Q: What is the target?

A: It is a CesT family type III secretion system chaperone from Paraburkholderia, possibly just one domain of the protein. The site lies mostly on strands and their neighboring loops, where hydrophobic side chains mix with polar and charged ones.

Q: The binder is a nanobody, and numbering runs sequentially along each chain.

Target sequence: MSTDAMERALAELGKLIGIPDLTFGGDGISHLKGDKQQQLAIKRDDRNYRLVVVGLVALALPEWLDRAVIEELLALGLSPLRDDGAGVGLDSSSGAIVLHQSFRLDQNDAEQLRDGLVQFIGLQTHWSERLSFATMDTLT

Starting design: QVQLQESGGGLVQAGGSLRLSCVASGRPVEDLNLVWFRQAPGKERKFVAAIQGKRISYAESVKGRFTISRDNAKNTVHLQMNSLKPEDTAVYYCHSPLGGILGSYWGKGTQVTVSS

Predicted starting complex, target first:
Amino acid sequence: MSTDAMERALAELGKLIGIPDLTFGGDGISHLKGDKQQQLAIKRDDRNYRLVVVGLVALALPEWLDRAVIEELLALGLSPLRDDGAGVGLDSSSGAIVLHQSFRLDQNDAEQLRDGLVQFIGLQTHWSERLSFATMDTLT
Amino acid sequence: QVQLQESGGGLVQAGGSLRLSCVASGRPVEDLNLVWFRQAPGKERKFVAAIQGKRISYAESVKGRFTISRDNAKNTVHLQMNSLKPEDTAVYYCHSPLGGILGSYWGKGTQVTVSS
């Protein structure tokens, strides 16, 4: 049973999304799989009193992408500044494309966290599908 | 905390075979996306093969020659490399991006050298 506010917030979120005993590992990260095998993680950020969600979109940047897709990804990158929405990033060490979103706990109750996570997974799924032919099966 | 360690590299003649291993610790390997990358001197890292749950993918340049597999009991992913060519010479890295973006899970790499 957690005694800290971050563990309690995660546990309440777990109840709302049907994952009993949701907790952080020793590294402060909780790993989740969605119904369609989406891979995402929730990291505690005690310094900023927030949960940071990261979701895998693609394992590697495809060698070729349409300019329009690149422009959409870059535009999405500004969403965190505009409305605290999800942003997209590239891990330069691997080329992985990920979505990320922060949820401040002084601005989000458990139901708002659940709703935000559901929306995040929807966006993750959308972009995973948009980039699926540019993922492992389409690399040549 | 997840750690990955590669082994099985070495020097081999063209046409030969090597089997690379990536041992994970800290989490069950079946819960990780595991990707093999390779990096030749002076070149960018390139995707080689990946295993994501039941999904397996290969770079076109290695299809039919390389096979990725997972041994859950030993918490290990293998890369069987057959019919090796000099252009397969590289440092091979094992990587898991999930969770890895917040604390990247990379091995240290294992050198594969294929002589003609």
């Amino acid at each position: 049973m957690s005694t800290d506010a971050m563990e309690r917030a995660l546990a309440e979120l777990g109840k709302l999304i049907g994952i009993p005993d949701l907790t952080f590992g020793g590294d402060g990260i909780s790993h989740l799989k969605g119904d369609k095998q989406q891979q995402l993680a929730i990291k505690r950020d005690d310094r900023n009193y927030r949960l940071v969600v990261v979701g895998l979109v693609a394992l590697a940047l495809p060698e070729w992408l349409d300019r329009a897709v690149i422009e959409e990804l870059l535009a999405l990158g500004l969403s965190p500044l505009r409305d605290d929405g999800a942003g997209v990033g590239l891990d330069s060490s691997s080329g992985a494309i990920v979505l990320h979103q922060s949820f401040r706990l002084d601005q989000n109750d458990a139901e708002q966290l659940r709703d935000g996570l559901v929306q995040f997974i929807g966006l993750q799924t959308h972009w995973s599908e948009r980039l699926s032919f540019a993922t492992m099966d389409t690399l040549t | 905390q997840v750690q990955l360690q590669e082994s099985g590299g070495g020097l081999v003649q063209a046409g030969g075979s090597l089997r690379l291993s990536c041992v994970a610790s800290g989490r069950p390997v079946e819960d990780l996306n595991l990707v093999w990358f390779r990096q030749a001197p002076g070149k960018e890292r390139k995707f080689v093969a990946a295993i994501q749950g039941k999904r397996i993918s290969y770079a076109e340049s290695v299809k039919g020659r390389f096979t990725i597999s997972r041994d859950n009991a030993k918490n290990t992913v293998h890369l069987q490399m057959n019919s090796l060519k000099p252009e397969d010479t590289a440092v091979y890295y094992c990587h898991s991006p999930l969770g890895g973006i917040l604390g990247s899970y990379w091995g240290k790499g294992t050198q594969v050298t294929v002589s003609s």

How do they meet?

A: All structures and binding outcomes here are computed by a model, and none is measured. The binder's CDR3 supplies much of the contact: L98 lies against target Q39 and L40, I101 against target V54, D91 and V98, and L102 against target I29 and V54. In CDR1, binder D31 forms a salt bridge with target K33.

Q: What does S57R do in the binder's CDR2?

A: It is predicted to weaken binding. Binder S57 only grazes target M136, and with arginine the model finds no reliable pose. A long, charged side chain may be hard to fit there, but so faint a contact explains little.

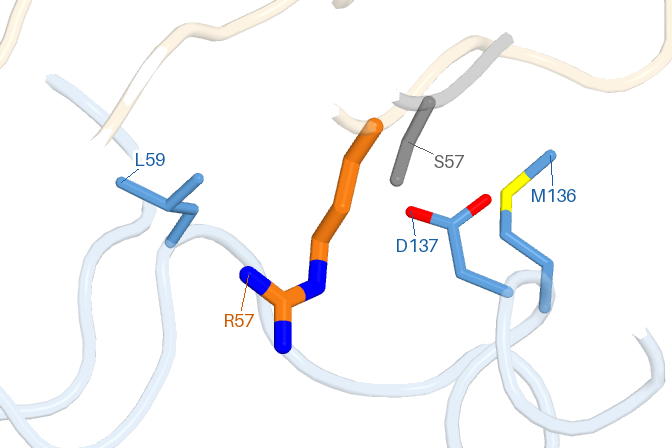
Binder S57R near target L59, M136 and D137, with the old side chain gray, the new one orange and target residues blue, as in all the close-ups. These views use one predicted model apiece and draw its polar contacts as dashes; the text follows the consensus of the predictions, so the two can differ.

Q: And G99S, in CDR3?

A: Predicted binding is essentially unchanged. Serine, like glycine, just brushes target H31. The pose shifts, so that binder L98 reaches target V54 while binder F47 leaves target M136. The starting design stays.

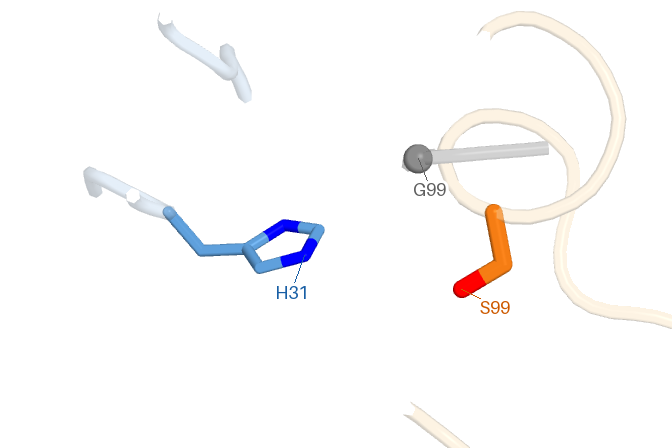
Binder G99S beside target H31.

Q: How does L98N fare, one position earlier?

A: This mutant underperforms in silico. Binder L98 rests against target Q39 and L40, whereas the asparagine version cannot be placed with confidence. The two side chains are similar in size, which suggests that leucine's hydrophobic character matters.

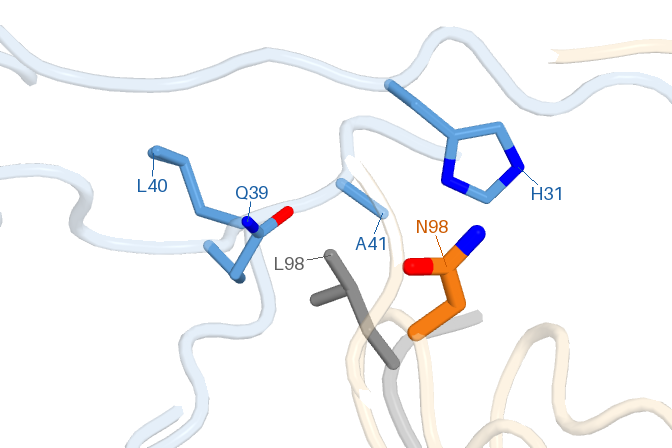
Binder L98N with target H31, Q39, L40 and A41.

Q: What about R27S and E30G in CDR1, together with P97R in CDR3?

A: Together they are predicted to be harmless, with no real gain. Binder position 27 loses its faint contact with target H31, and position 30 trades a light touch on target K33 for one on target L59. Binder P97 lies against target L56 and L59, while R97 instead makes a salt bridge with target D91, a hydrogen bond to S93 and contact with S94. The pose is different, so these polar contacts come with another arrangement altogether. None of the mutations is kept.

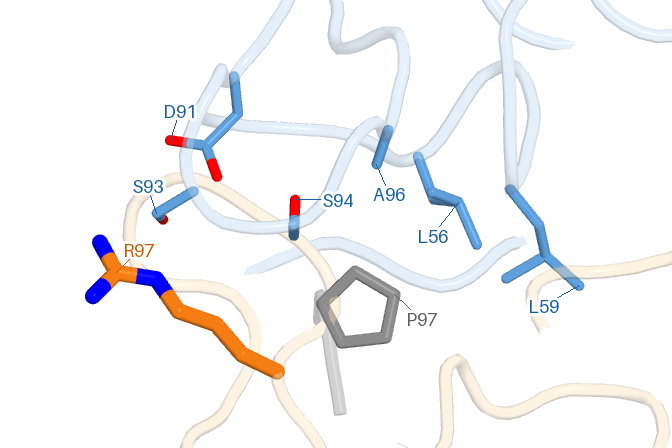
Binder P97R with target L56, L59, D91, S93 and S94.

Q: What happens with A50S and S57E in CDR2, plus L98D?

A: The mutant is expected to be a weaker binder, and no dependable pose emerges. Binder A50 and S57 have only marginal contacts, with target L59 and M136 respectively. Putting a charge where L98 meets target Q39 and L40 is a plausible cause, given L98N, but its effect is not isolated.

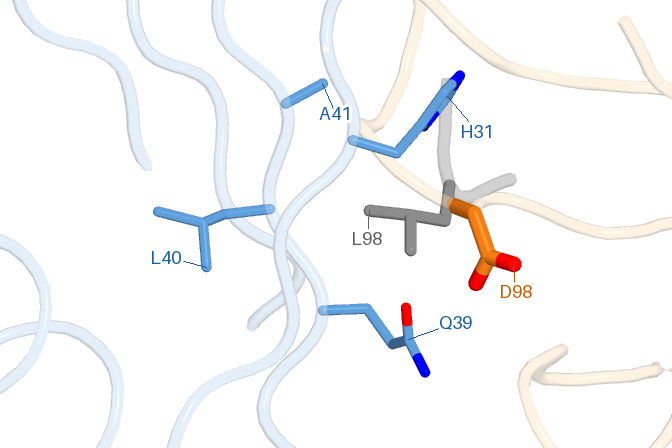
Binder L98D with target H31, Q39, L40 and A41.

Q: What does H95S do at the base of CDR3?

A: It is predicted to be harmful. Binder H95 sits against target S94, and with serine the complex is no longer confidently modelled. Serine may be too short to bridge the gap.

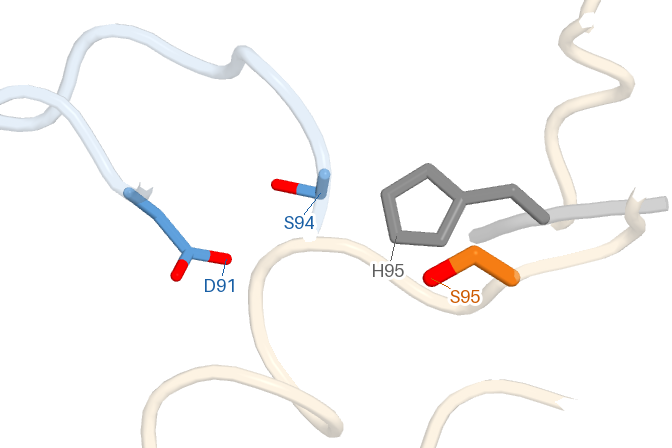
Binder H95S near target D91 and S94.

Q: And H95R, at the same position?

A: Predicted binding is greatly improved. Arginine keeps the contact with target S94 and adds a hydrogen bond to the backbone of target S93, a job suited to its long reach and hydrogen-donating tip. As the pose shifts, binder R45 bonds to the backbone of target S92, the backbone of binder P97 bonds to target S94, and binder L98 meets target V98. Binder V35 and F47 let go of target L59 and M136, respectively. This becomes the best design so far.

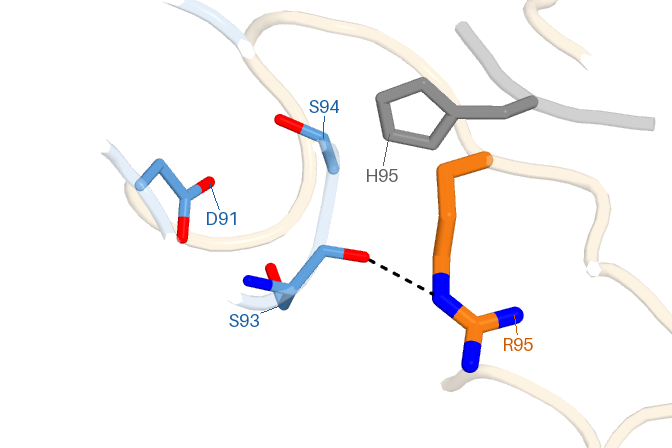
Binder H95R with target D91, S93 and S94.

Q: Starting from that design, what does R95N do?

A: It is predicted to weaken binding sharply. Arginine's contacts with target S93 and S94 give way to an uncertain pose. Asparagine can also donate hydrogen bonds, so reach or positive charge seems to count, consistent with serine doing worse than histidine and arginine better. R95 stays.

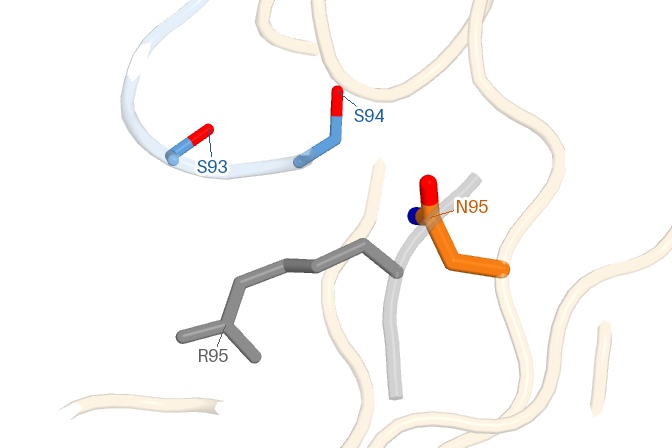
Binder R95N beside target S93 and S94.

Q: How about L102V in CDR3?

A: That mutant is expected to be a much weaker binder. Binder L102 nestles against target I29, A41 and V54, and valine yields no trustworthy pose. Although still hydrophobic, valine is shorter and branches next to the backbone, so it probably cannot fill this patch.

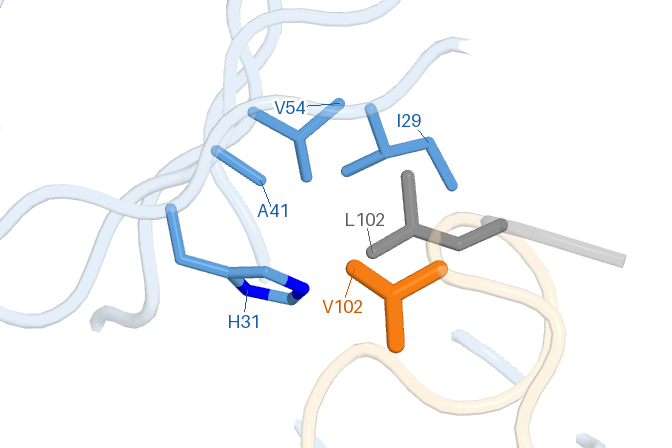
Binder L102V with target I29, H31, A41 and V54.

Q: What comes of N33P, Q52E and P97V, one in each CDR?

A: This mutant outperforms the best design so far by a wide margin in silico. Binder P33 gives up asparagine's hydrogen bond to target Q39 but lies against both Q39 and L56. Binder E52 keeps glutamine's contact with target L59 and extends to Q39 and L56. Binder V97 only skims target L56 and A96, losing proline's packing on target L56 and L59 and its backbone bond to S94.

The pose shifts again. Binder Q1 meets target G25 and bonds to the backbone of G26, and binder V2 meets target H31. Meanwhile binder R45 loses its bond to target S92, and R95 its contacts with target S93 and S94. Fuller coverage around target Q39 and L56 may explain the gain, but no single mutation can be credited. All three are carried forward in the new best design so far.

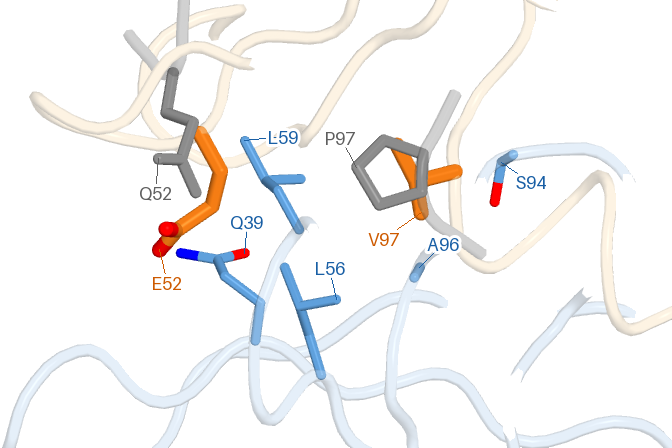
Binder P97V and Q52E with target Q39, L56, L59, S94 and A96.

Q: What do R27Y, S96I and L102Y do to that design?

A: Predicted binding is greatly reduced, with no credible pose. Binder R27 contacts target H31 and L32 and bonds to the H31 backbone. Binder S96 also hydrogen-bonds to target H31, which isoleucine's side chain cannot do. Binder L102 fits against target I29, A41, K43 and V54, with a backbone bond to K43, and tyrosine may crowd that space. Any of these changes could be responsible.

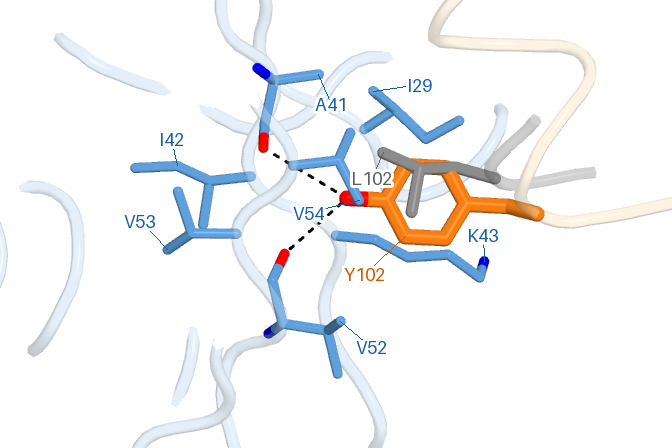
Binder L102Y with target I29, A41, K43, V52 and V54.

Q: And I56L, in CDR2?

A: It is predicted to be harmless. Binder I56 hardly reaches target L59, while leucine settles against target T140. The new contact brings no clear benefit, so isoleucine stays.

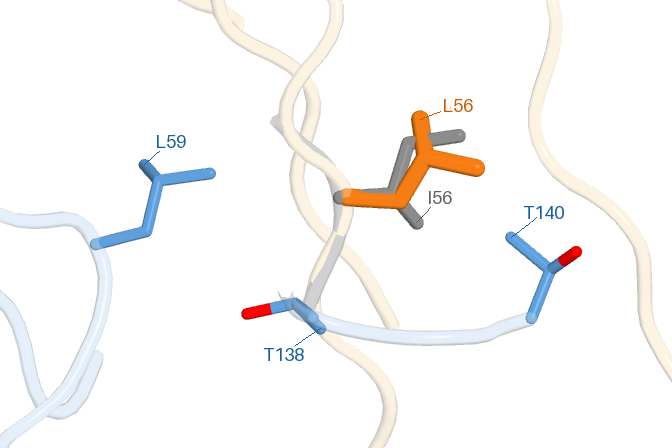
Binder I56L near target L59, T138 and T140.

Q: How does the combination of I56A, S57F and L102F fare?

A: It underperforms in silico. Binder A56 has no lasting target contact, and F57 adds target A60 to serine's contact with L59. Binder F102 keeps leucine's neighbors and adds target V52, but loses the backbone bond to target K43. Elsewhere, binder V97 gains target L59 and binder L32 loses target H31. The larger ring may push the CDR3 backbone out of place, though the three effects cannot be separated.

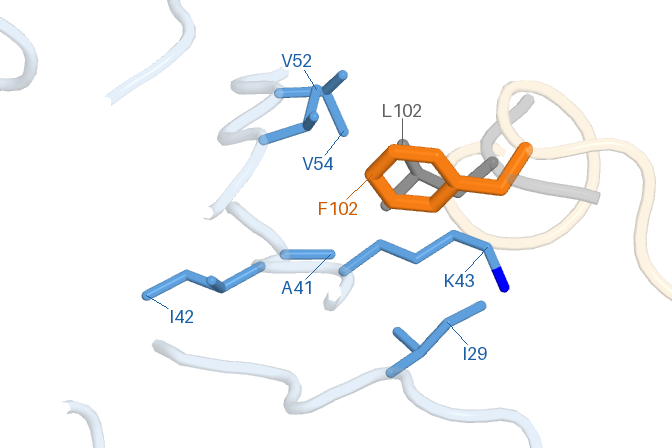
Binder L102F with target I29, A41, K43, V52 and V54.

Q: What about D31Y and L32G in CDR1, with L98F?

A: They are predicted to be very harmful together. Binder Y31 still touches target K33 but cannot form aspartate's salt bridge. Binder G32 exchanges leucine's contact with target H31 for a backbone bond to target Q39. Binder F98 adds target H31 and G55 to leucine's contacts with Q39, L40, A41, V54 and L56. Binder Q1 and V2 also lose their hold on target G25, G26 and H31. The broader contact at position 98 apparently does not offset these losses.

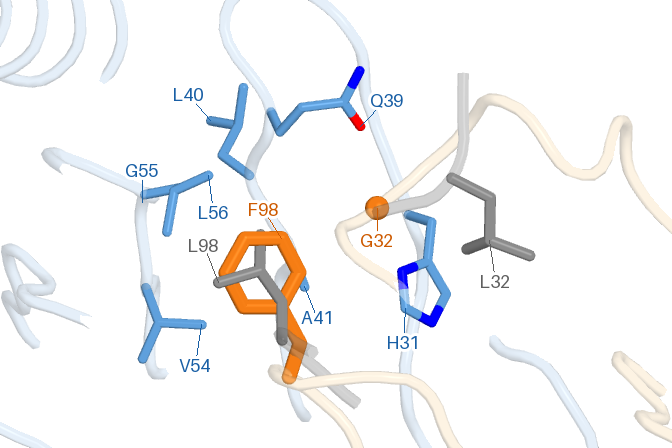
Binder L98F and L32G with target H31, Q39, L40, V54 and L56.

Q: And L98F alongside I51A in CDR2 and S104R in CDR3?

A: This mutant is expected to be a far weaker binder. Binder position 51 stays at the fringe of target L59, and R104 loses serine's light contact with target D27 and I29. Binder F98 again spreads onto target H31 and G55. Binder Q1 gains packing against target G26, and V35 against S94, but binder L32 leaves target H31, and L102 loses target A41 and its bond to K43. Phenylalanine may displace its neighbors, although it is never tested alone.

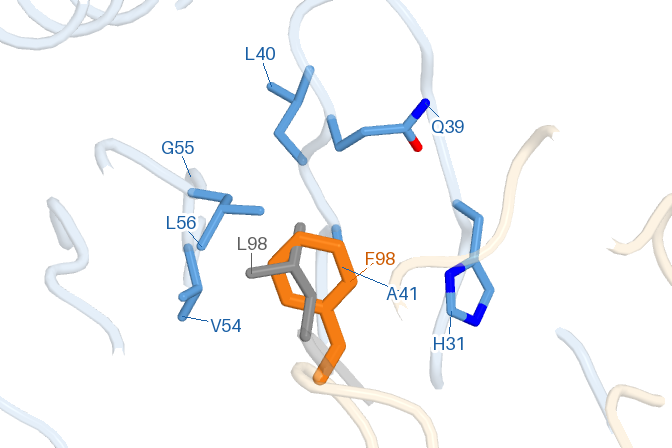
Binder L98F with target H31, Q39, A41, V54 and G55.

Q: What does D31L do on its own?

A: It is predicted to weaken binding greatly. Leucine remains against target K33, but the salt bridge is gone. Binder Q1 and V2 lose their earlier contacts, as in the mutant containing D31Y, while Q1 now leans on target G26 and the backbone of binder E30 bonds to target Q39. Contact with the lysine seems insufficient without the opposite charge.

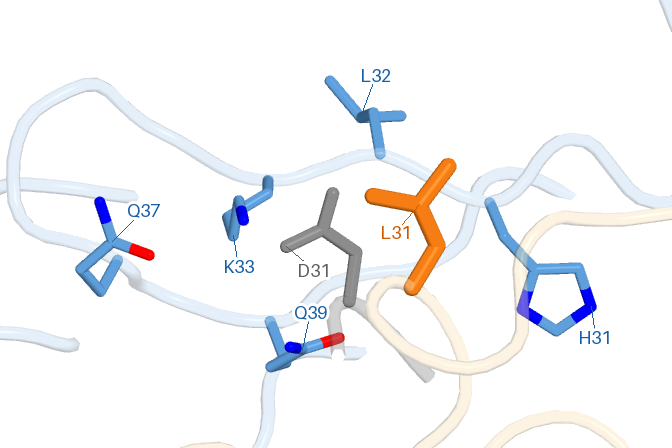
Binder D31L with target H31, L32, K33, Q37 and Q39.

Q: Which design is best overall?

A: The one carrying N33P, Q52E, H95R and P97V. It is expected to be a much stronger binder than the starting design, and its interface is modelled with confidence.

Final design: QVQLQESGGGLVQAGGSLRLSCVASGRPVEDLPLVWFRQAPGKERKFVAAIEGKRISYAESVKGRFTISRDNAKNTVHLQMNSLKPEDTAVYYCRSVLGGILGSYWGKGTQVTVSS

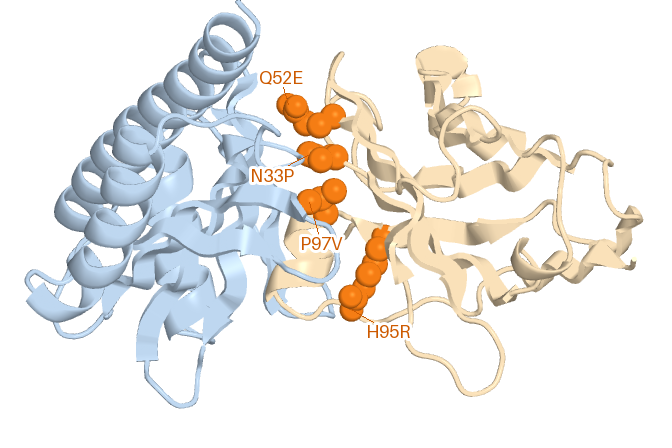
The final complex, with the target pale blue, the binder pale orange and side chains that differ from the start shown as orange spheres.

Q: What does this target want from a binder?

A: The predictions favor leucines at binder positions 98 and 102, covering the target's strands around I29, L40, A41, V54 and L56, and an acidic residue at binder position 31 facing target K33. They favor P33, E52 and V97 as a set, with the first two against target Q39 and L56. Arginine is the preferred residue at binder position 95, although that evidence comes from before the pose shift that removes its direct contacts. Binder R27 and S96 bond to target H31 and look worth keeping, though neither is tested alone.

The predictions argue against polar residues at binder position 98, valine at 102, short side chains at 95, arginine at 57 and losing the charge at 31. Aromatic residues at 98 or 102 appear only in combinations that underperform in silico, so they call for caution: touching more of the target does not by itself improve predicted binding.